A minibinder for a bacterial pyrophosphokinase

Our target is 2-amino-4-hydroxy-6-hydroxymethyldihydropteridine pyrophosphokinase, a bacterial enzyme of folate synthesis. The site is a helical surface with adjoining loops, where a small hydrophobic patch is accompanied by both acidic and basic residues.

The target sequence: MTLVYVALGGNIGDRMANLKAAIAALAPEVTVLERSPVYETDPKYVTDQPRFLNMVLSAETDLGAPALLVVLKSIEKKLGRGPGERNGPRPIDLDIVFFGDEVIDLPDLTVPHPRLAERAFVLRPLADIASARMHPVTGLGVGEMLDALEDDGGLISFQT

Our starting binder, 63 residues long: MTDEERRRLVESYLRNARKYLDQGHIKVAEGYVDLAWDYRGGDPDFERRAEQLEEEIAEARAQ

Predicted complex (target, then binder):
Amino acid sequence: MTLVYVALGGNIGDRMANLKAAIAALAPEVTVLERSPVYETDPKYVTDQPRFLNMVLSAETDLGAPALLVVLKSIEKKLGRGPGERNGPRPIDLDIVFFGDEVIDLPDLTVPHPRLAERAFVLRPLADIASARMHPVTGLGVGEMLDALEDDGGLISFQT
Amino acid sequence: MTDEERRRLVESYLRNARKYLDQGHIKVAEGYVDLAWDYRGGDPDFERRAEQLEEEIAEARAQ
Repeated sequence: MTLVYVALGGNIGDRMANLKAAIAALAPEVTVLERSPVYETDPKYVTDQPRFLNMVLSAETDLGAPALLVVLKSIEKKLGRGPGERNGPRPIDLDIVFFGDEVIDLPDLTVPHPRLAERAFVLRPLADIASARMHPVTGLGVGEMLDALEDDGGLISFQT
Repeated sequence: MTDEERRRLVESYLRNARKYLDQGHIKVAEGYVDLAWDYRGGDPDFERRAEQLEEEIAEARAQ
């Protein structure tokens, strides 16, 4: 079992329903342990496109990172499809934030993301469940990376 | 990507779909079938094999 962190984001349709459907679709290959609160982009930061909901979860899996990526991409594709469709819009994005303490650099998979330390919409919810966790390359804690941001990304808690 | 590289990639995806399906990792098998569709290049043999795997996956979910 590998402890992993997955970021979820979506700005199309019923965003909460899409987040919930994506989380449910992770079973049985990926067992969710903790979920962050959900955050929404403040309207004053995004005025000409739908606002994202963002969250992070921790989970365990027996899959290697390439197979986990395959599952995540399949979920993204299927959530945008009606029955029998093979392609459609993708109302949800799922990304691997951390895969254990591994540093992964493949043509189609870079973990952690090179700009993780710049992404409030990942760091804010990630810090809610893993503030002390260390970036495997830089050694910076998630809380440290969040505190170093000059801009809080305009995130506000979504719902209760 | 060359046509030969694409075909080798699709062969790999179909093999992985079968492998993970046999292990009971249905979601992984579905993901690899989806990749095979993306890269199939209109090849009717690849399409037939992907459809067969989809049928087997559907049967496995029903269990």

Every structure and binding outcome we discuss is computed rather than measured.

The binder meets the site mainly through its second helix and the loop before it. Binder residues Y20, V28, Y32 and L35 cover the target's L63, A67, V70 and V71. The start of that helix lies against target E29, and later turns face target K77 and K78. We compare each variant with the baseline, meaning the best design so far.

Variant 1. With G31H, predicted binding goes down. This glycine, in the binder's second helix, only grazes target V70 and S74, and with histidine the binder has no reliable placement. Glycine has no side chain, so it may allow a close approach that a ring obstructs.

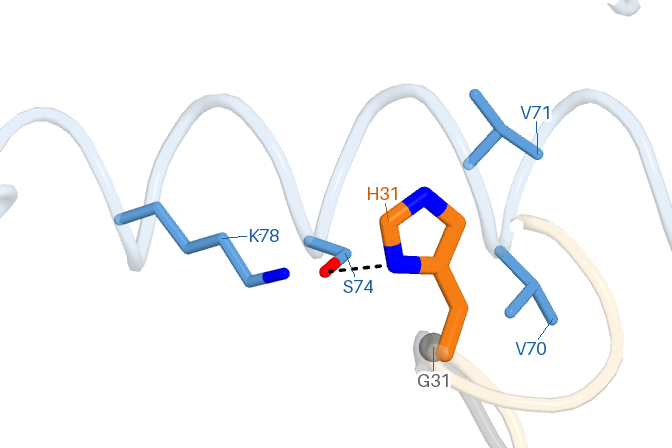
G31H near target V70, V71, S74 and K78, with the old side chain in gray, the new one in orange and target residues in blue. In every panel, a dashed line is a polar contact in that particular model; the text counts only contacts that most of the models share.

Variant 2. In this binder, G31S is predicted to reduce binding. Serine is much smaller than histidine, yet the modelled complex is again uncertain. Perhaps even a small side chain is too much beside target V70 and S74.

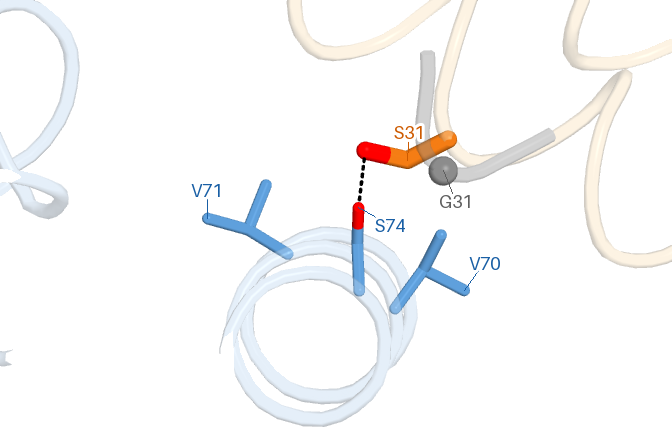
G31S beside target V70, V71 and S74.

Variant 3. The binder bearing K27W underperforms the baseline in the prediction. At the start of the second helix, the lysine hydrogen-bonds to the backbone of target A25, while its own backbone bonds to target E29. Tryptophan yields no dependable pose, possibly because its rigid ring fits poorly against this loop.

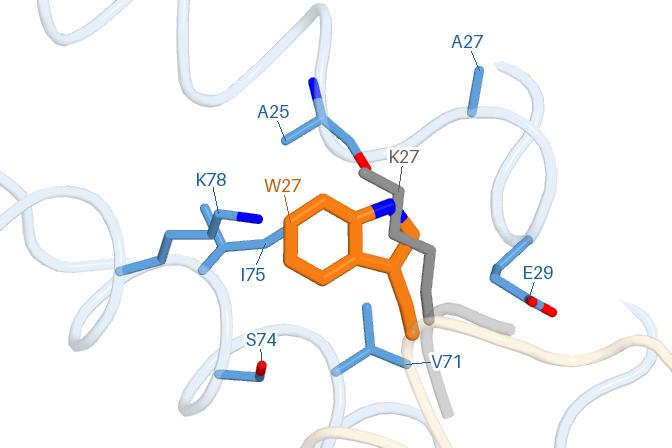
K27W with target A25, A27, E29 and nearby residues.

Variant 4. Following H25K, predicted binding is greatly enhanced. The histidine, in the binder's loop, simply rests against target E29. Lysine forms a salt bridge with target D62 and lies along target L63, which suits a long hydrocarbon stem with a positive tip. Binder K27 also gains contact with target P28. We carry H25K forward.

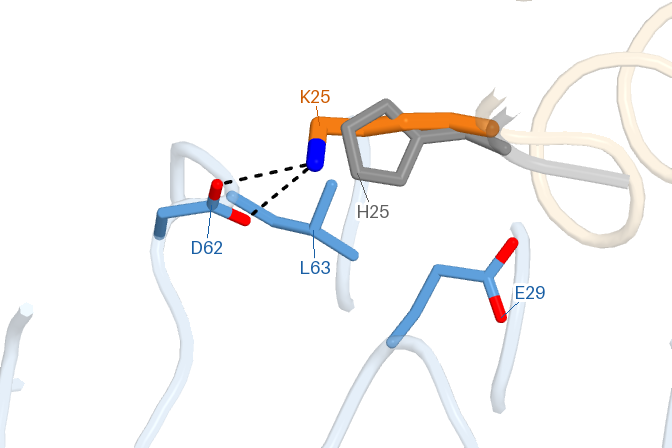
H25K with target E29, D62 and L63.

Variant 5. K25M is expected to make the binder far inferior to the new baseline. Methionine keeps a long, flexible chain but cannot form the salt bridge to target D62, and the binder's placement becomes uncertain. We can infer that the charge matters here.

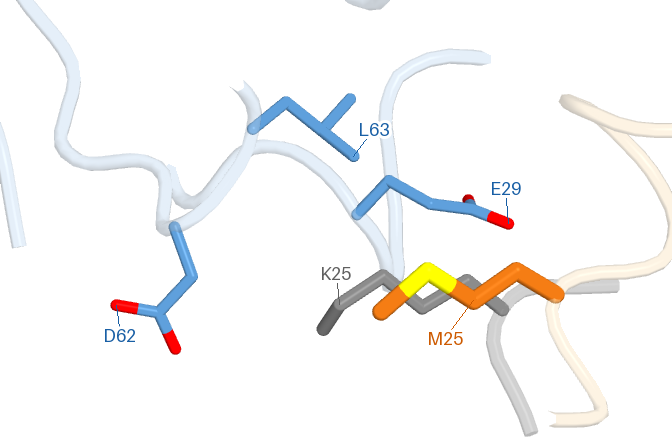
K25M beside target E29, D62 and L63.

Variant 6. With Y32A, computed binding goes down sharply. The tyrosine, midway along the second helix, leans on target V70, whereas the alanine variant has no trustworthy pose. Removing the ring probably takes away useful cover from the hydrophobic patch.

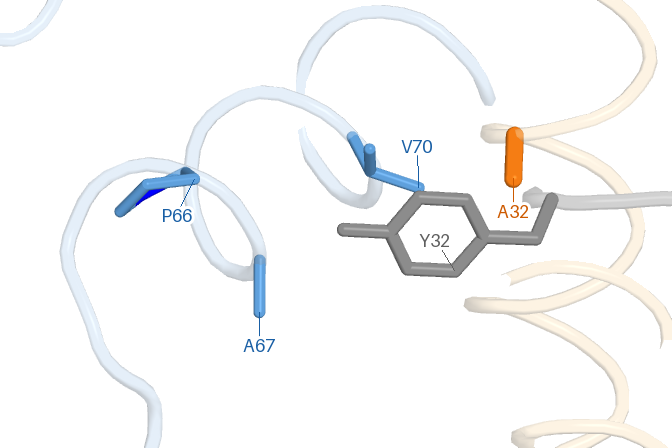
Y32A near target P66, A67 and V70.

Variant 7. In this binder, D38S greatly reduces predicted binding. The aspartate, late in the second helix, makes a salt bridge with target K77, which neutral serine hardly reaches. Binder E30 gains packing against target K78, but that apparently cannot replace the lost charge pair.

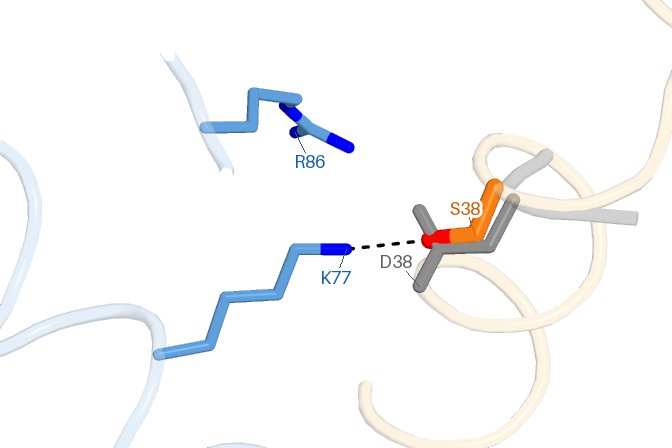
D38S with target K77 and R86.

Variant 8. The binder bearing E30L is predicted to fall far short of the baseline. This second-helix glutamate pairs with the positive charge of target K78, while leucine makes no lasting contact with the target. The missing salt bridge is the likely cause, despite a new contact between binder V28 and target E29.

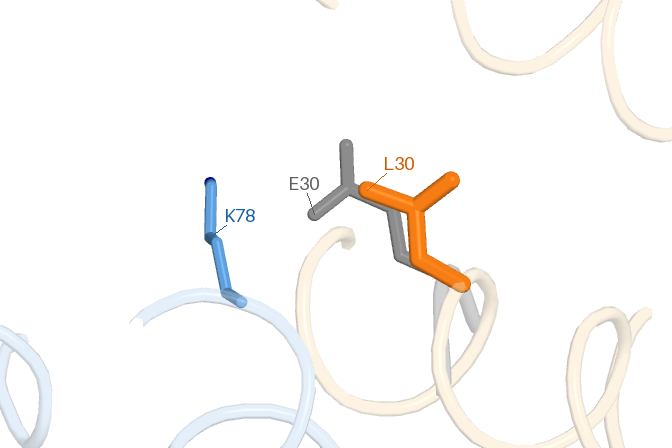
E30L and target K78.

Variant 9. Following D34F, modelled binding is much reduced. In the current baseline, this second-helix aspartate only brushes target S74 and K78, so there is little direct contact to lose. Phenylalanine nevertheless leaves the pose unresolved, suggesting that a bulky, nonpolar ring is unwelcome among these polar residues.

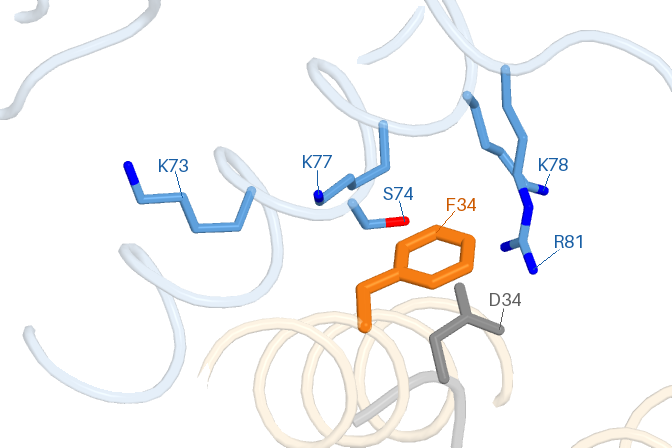
D34F near target K73, S74, K77, K78 and R81.

Variant 10. D34E is expected to make the binder superior to the baseline. Glutamate keeps the charge and adds one carbon of reach. Where aspartate scarcely meets the target, it hydrogen-bonds to target S74 and forms a salt bridge with target K78. Binder E30 also gains packing against that lysine. The baseline now carries H25K and D34E.

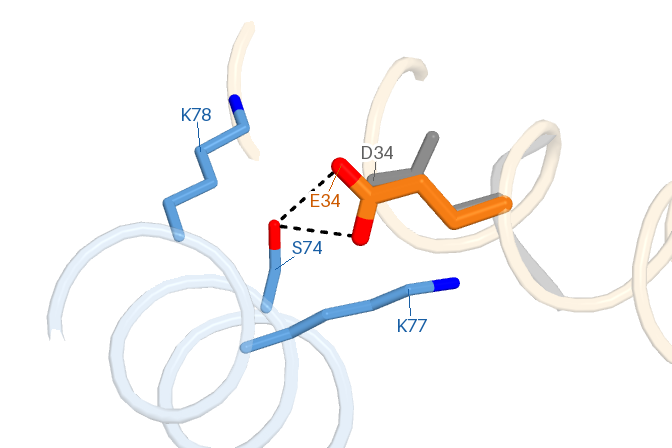
D34E with target S74, K77 and K78.

Variant 11. With G31Y, predicted binding drops steeply. Unlike glycine, tyrosine presses against target V71, S74 and K78, and further packing appears elsewhere. But binder I26 and K27 lose their backbone hydrogen bonds to target E29, and K27 loses its packing with target A27. The ring seems to pry the start of the helix off the target's loop, at a cost the added contacts do not repay.

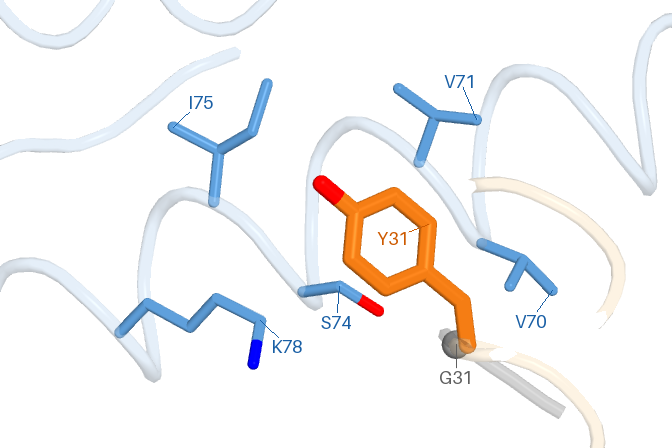
G31Y with target V70, V71, S74, I75 and K78.

Variant 12. In this binder, D38M strongly reduces computed binding. The salt bridge to target K77 disappears, and the binder adopts a different pose, with methionine against target V103 and V137. Taken with the serine swap, this suggests that the negative charge helps secure the helix at its site.

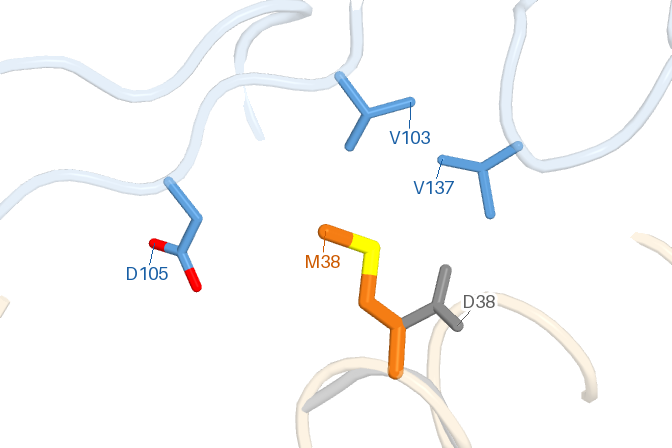
D38M near target V103, D105 and V137, with the old binder laid onto the new pose.

Variant 13. The binder bearing K25E underperforms the baseline by a wide predicted margin. Lysine touches target E29 and L63 and pairs with target D62; with glutamate, no convincing complex emerges. Repulsion from those acidic target residues is a plausible reason.

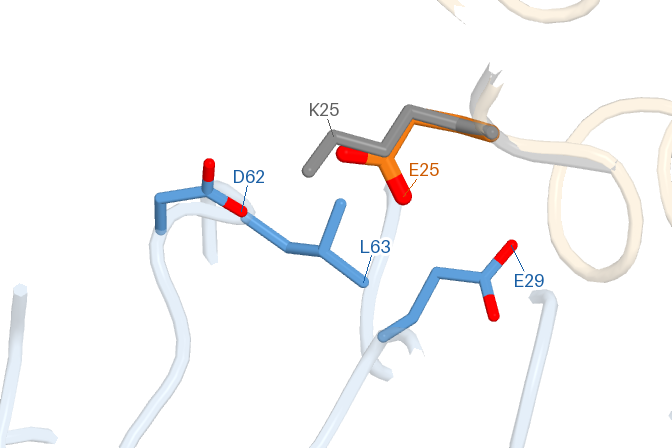
K25E near target E29, D62 and L63, with the variant laid onto the earlier design's pose.

Variant 14. Following G31S, now on the baseline with K25 and E34, predicted binding is greatly reduced. Serine contacts target V70 and hydrogen-bonds to target S74, both of which glycine only skims. Yet, as with tyrosine, binder I26 and K27 lose their backbone bonds to target E29. Even a small side chain appears to disturb how the helix sits.

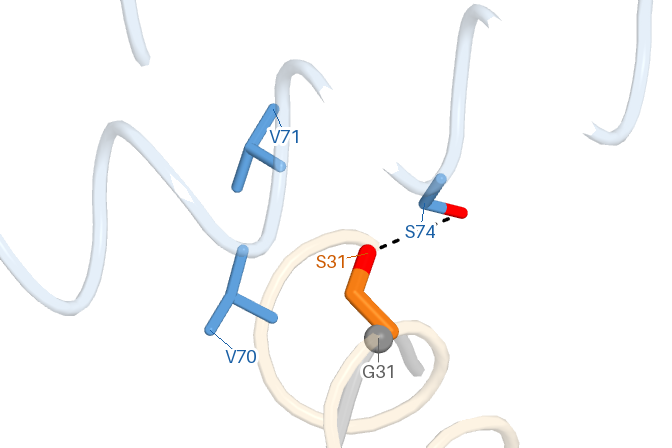
G31S with target V70, V71 and S74.

Variant 15. V28I is expected to leave the binder far inferior to the baseline. Valine, early in the second helix, nestles against target L63 and V71. Isoleucine meets target V70 instead, and the pose shifts. Binder M1 and Y13 pick up target P107 and D108, respectively, but binder K25 loses its bridge to target D62, and binder I26 its backbone bond to target E29. One extra carbon seems more than this spot can hold.

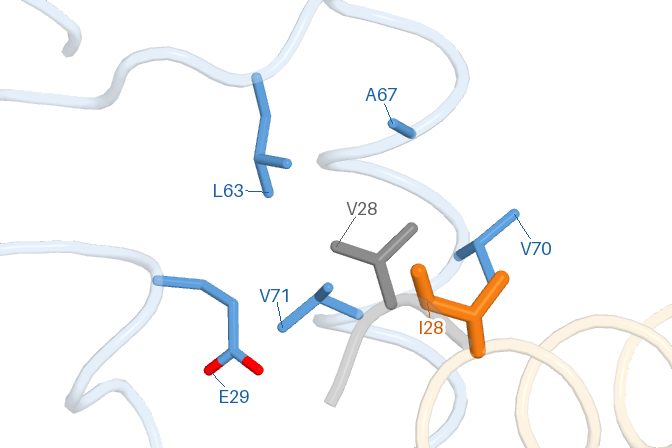
V28I among target E29, L63, A67, V70 and V71.

Variant 16. With V28W, modelled binding goes far down. Valine's fit against target L63 and V71 gives way to a complex with no settled arrangement. That is consistent with the tight space that isoleucine suggests.

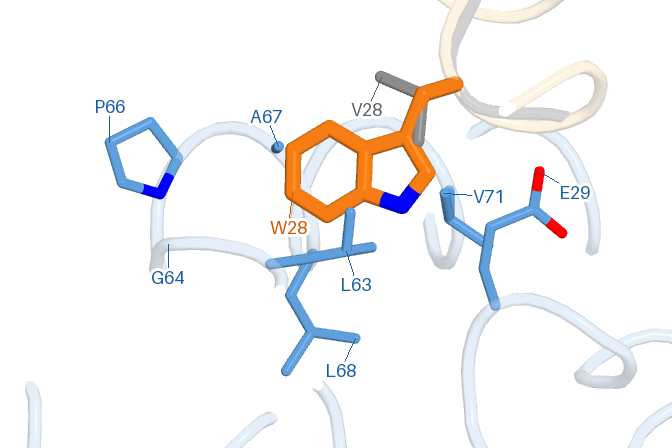
V28W near target E29, L63, A67 and V71, with the variant laid onto the earlier design's pose.

Variant 17. In the binder that now includes E34, K25M again cuts predicted binding severely. The lysine's charge pairing with target D62 is no longer possible, and the pose is once more in doubt. The gain at position 34 does not appear to compensate.

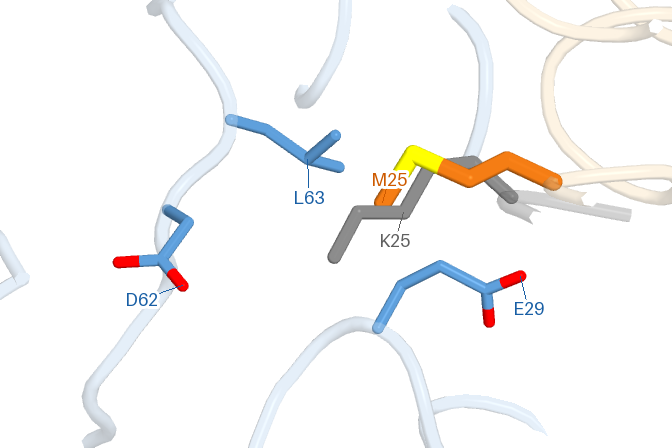
K25M with target E29, D62 and L63.

Variant 18. The binder bearing K27N is predicted to outperform the baseline. Lysine hydrogen-bonds to the backbones of target A25 and A27. Asparagine gives up the former, keeps the latter, and adds a hydrogen bond to target E29 alongside the existing backbone bond. Binder V28 also gains contact with target E29. A short, polar amide seems to suit this loop better than lysine or tryptophan, and we keep the swap.

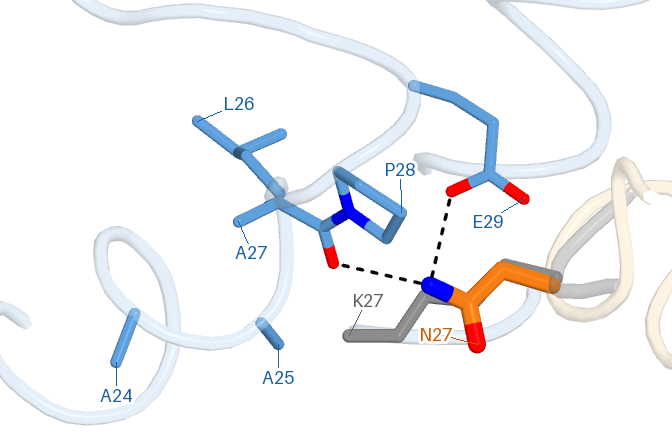
K27N beside the target stretch from A24 to E29.

The best design overall carries H25K, D34E and K27N. It is predicted to bind far better than the start, and its interface is modelled with confidence.

Its sequence: MTDEERRRLVESYLRNARKYLDQGKINVAEGYVELAWDYRGGDPDFERRAEQLEEEIAEARAQ

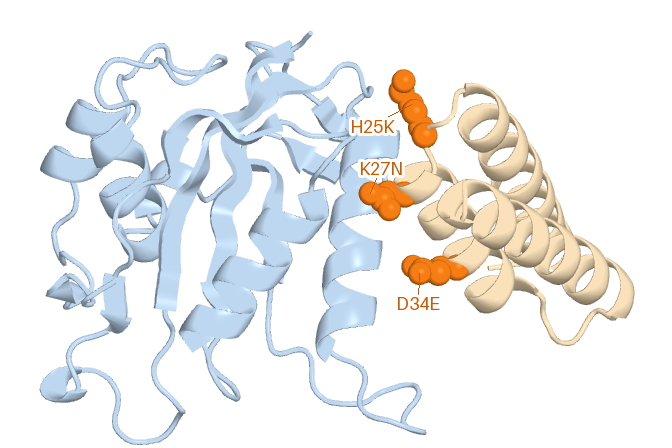
The whole final complex, with the target in pale blue, the binder in pale orange and the side chains that differ from the start as orange spheres.

So what does this target want? At its acidic loops, the predictions favor lysine at binder position 25, reaching target D62 and L63, and a compact hydrogen-bonding residue, asparagine, at 27. They also favor preserving the backbone bonds from binder positions 26 and 27 to target E29.

Over the hydrophobic patch, they favor a close fit: valine at binder position 28, glycine at 31 and the tyrosine ring at 32. Binder Y20 and L35 also contact this patch, though no variant tests them.

Along the target's lysines, they favor acidic side chains. In the final model, binder E30 pairs with target K78 and binder D38 with target K77, while binder E34 hydrogen-bonds to target S74.

The swaps to avoid, by these predictions, are those that replace the acids with neutral residues, remove or reverse the charge at binder position 25, trim the ring at 32, or put large aromatics at 27 or 34. Added bulk at 28 or 31 is also disfavored, even when it brings new contacts.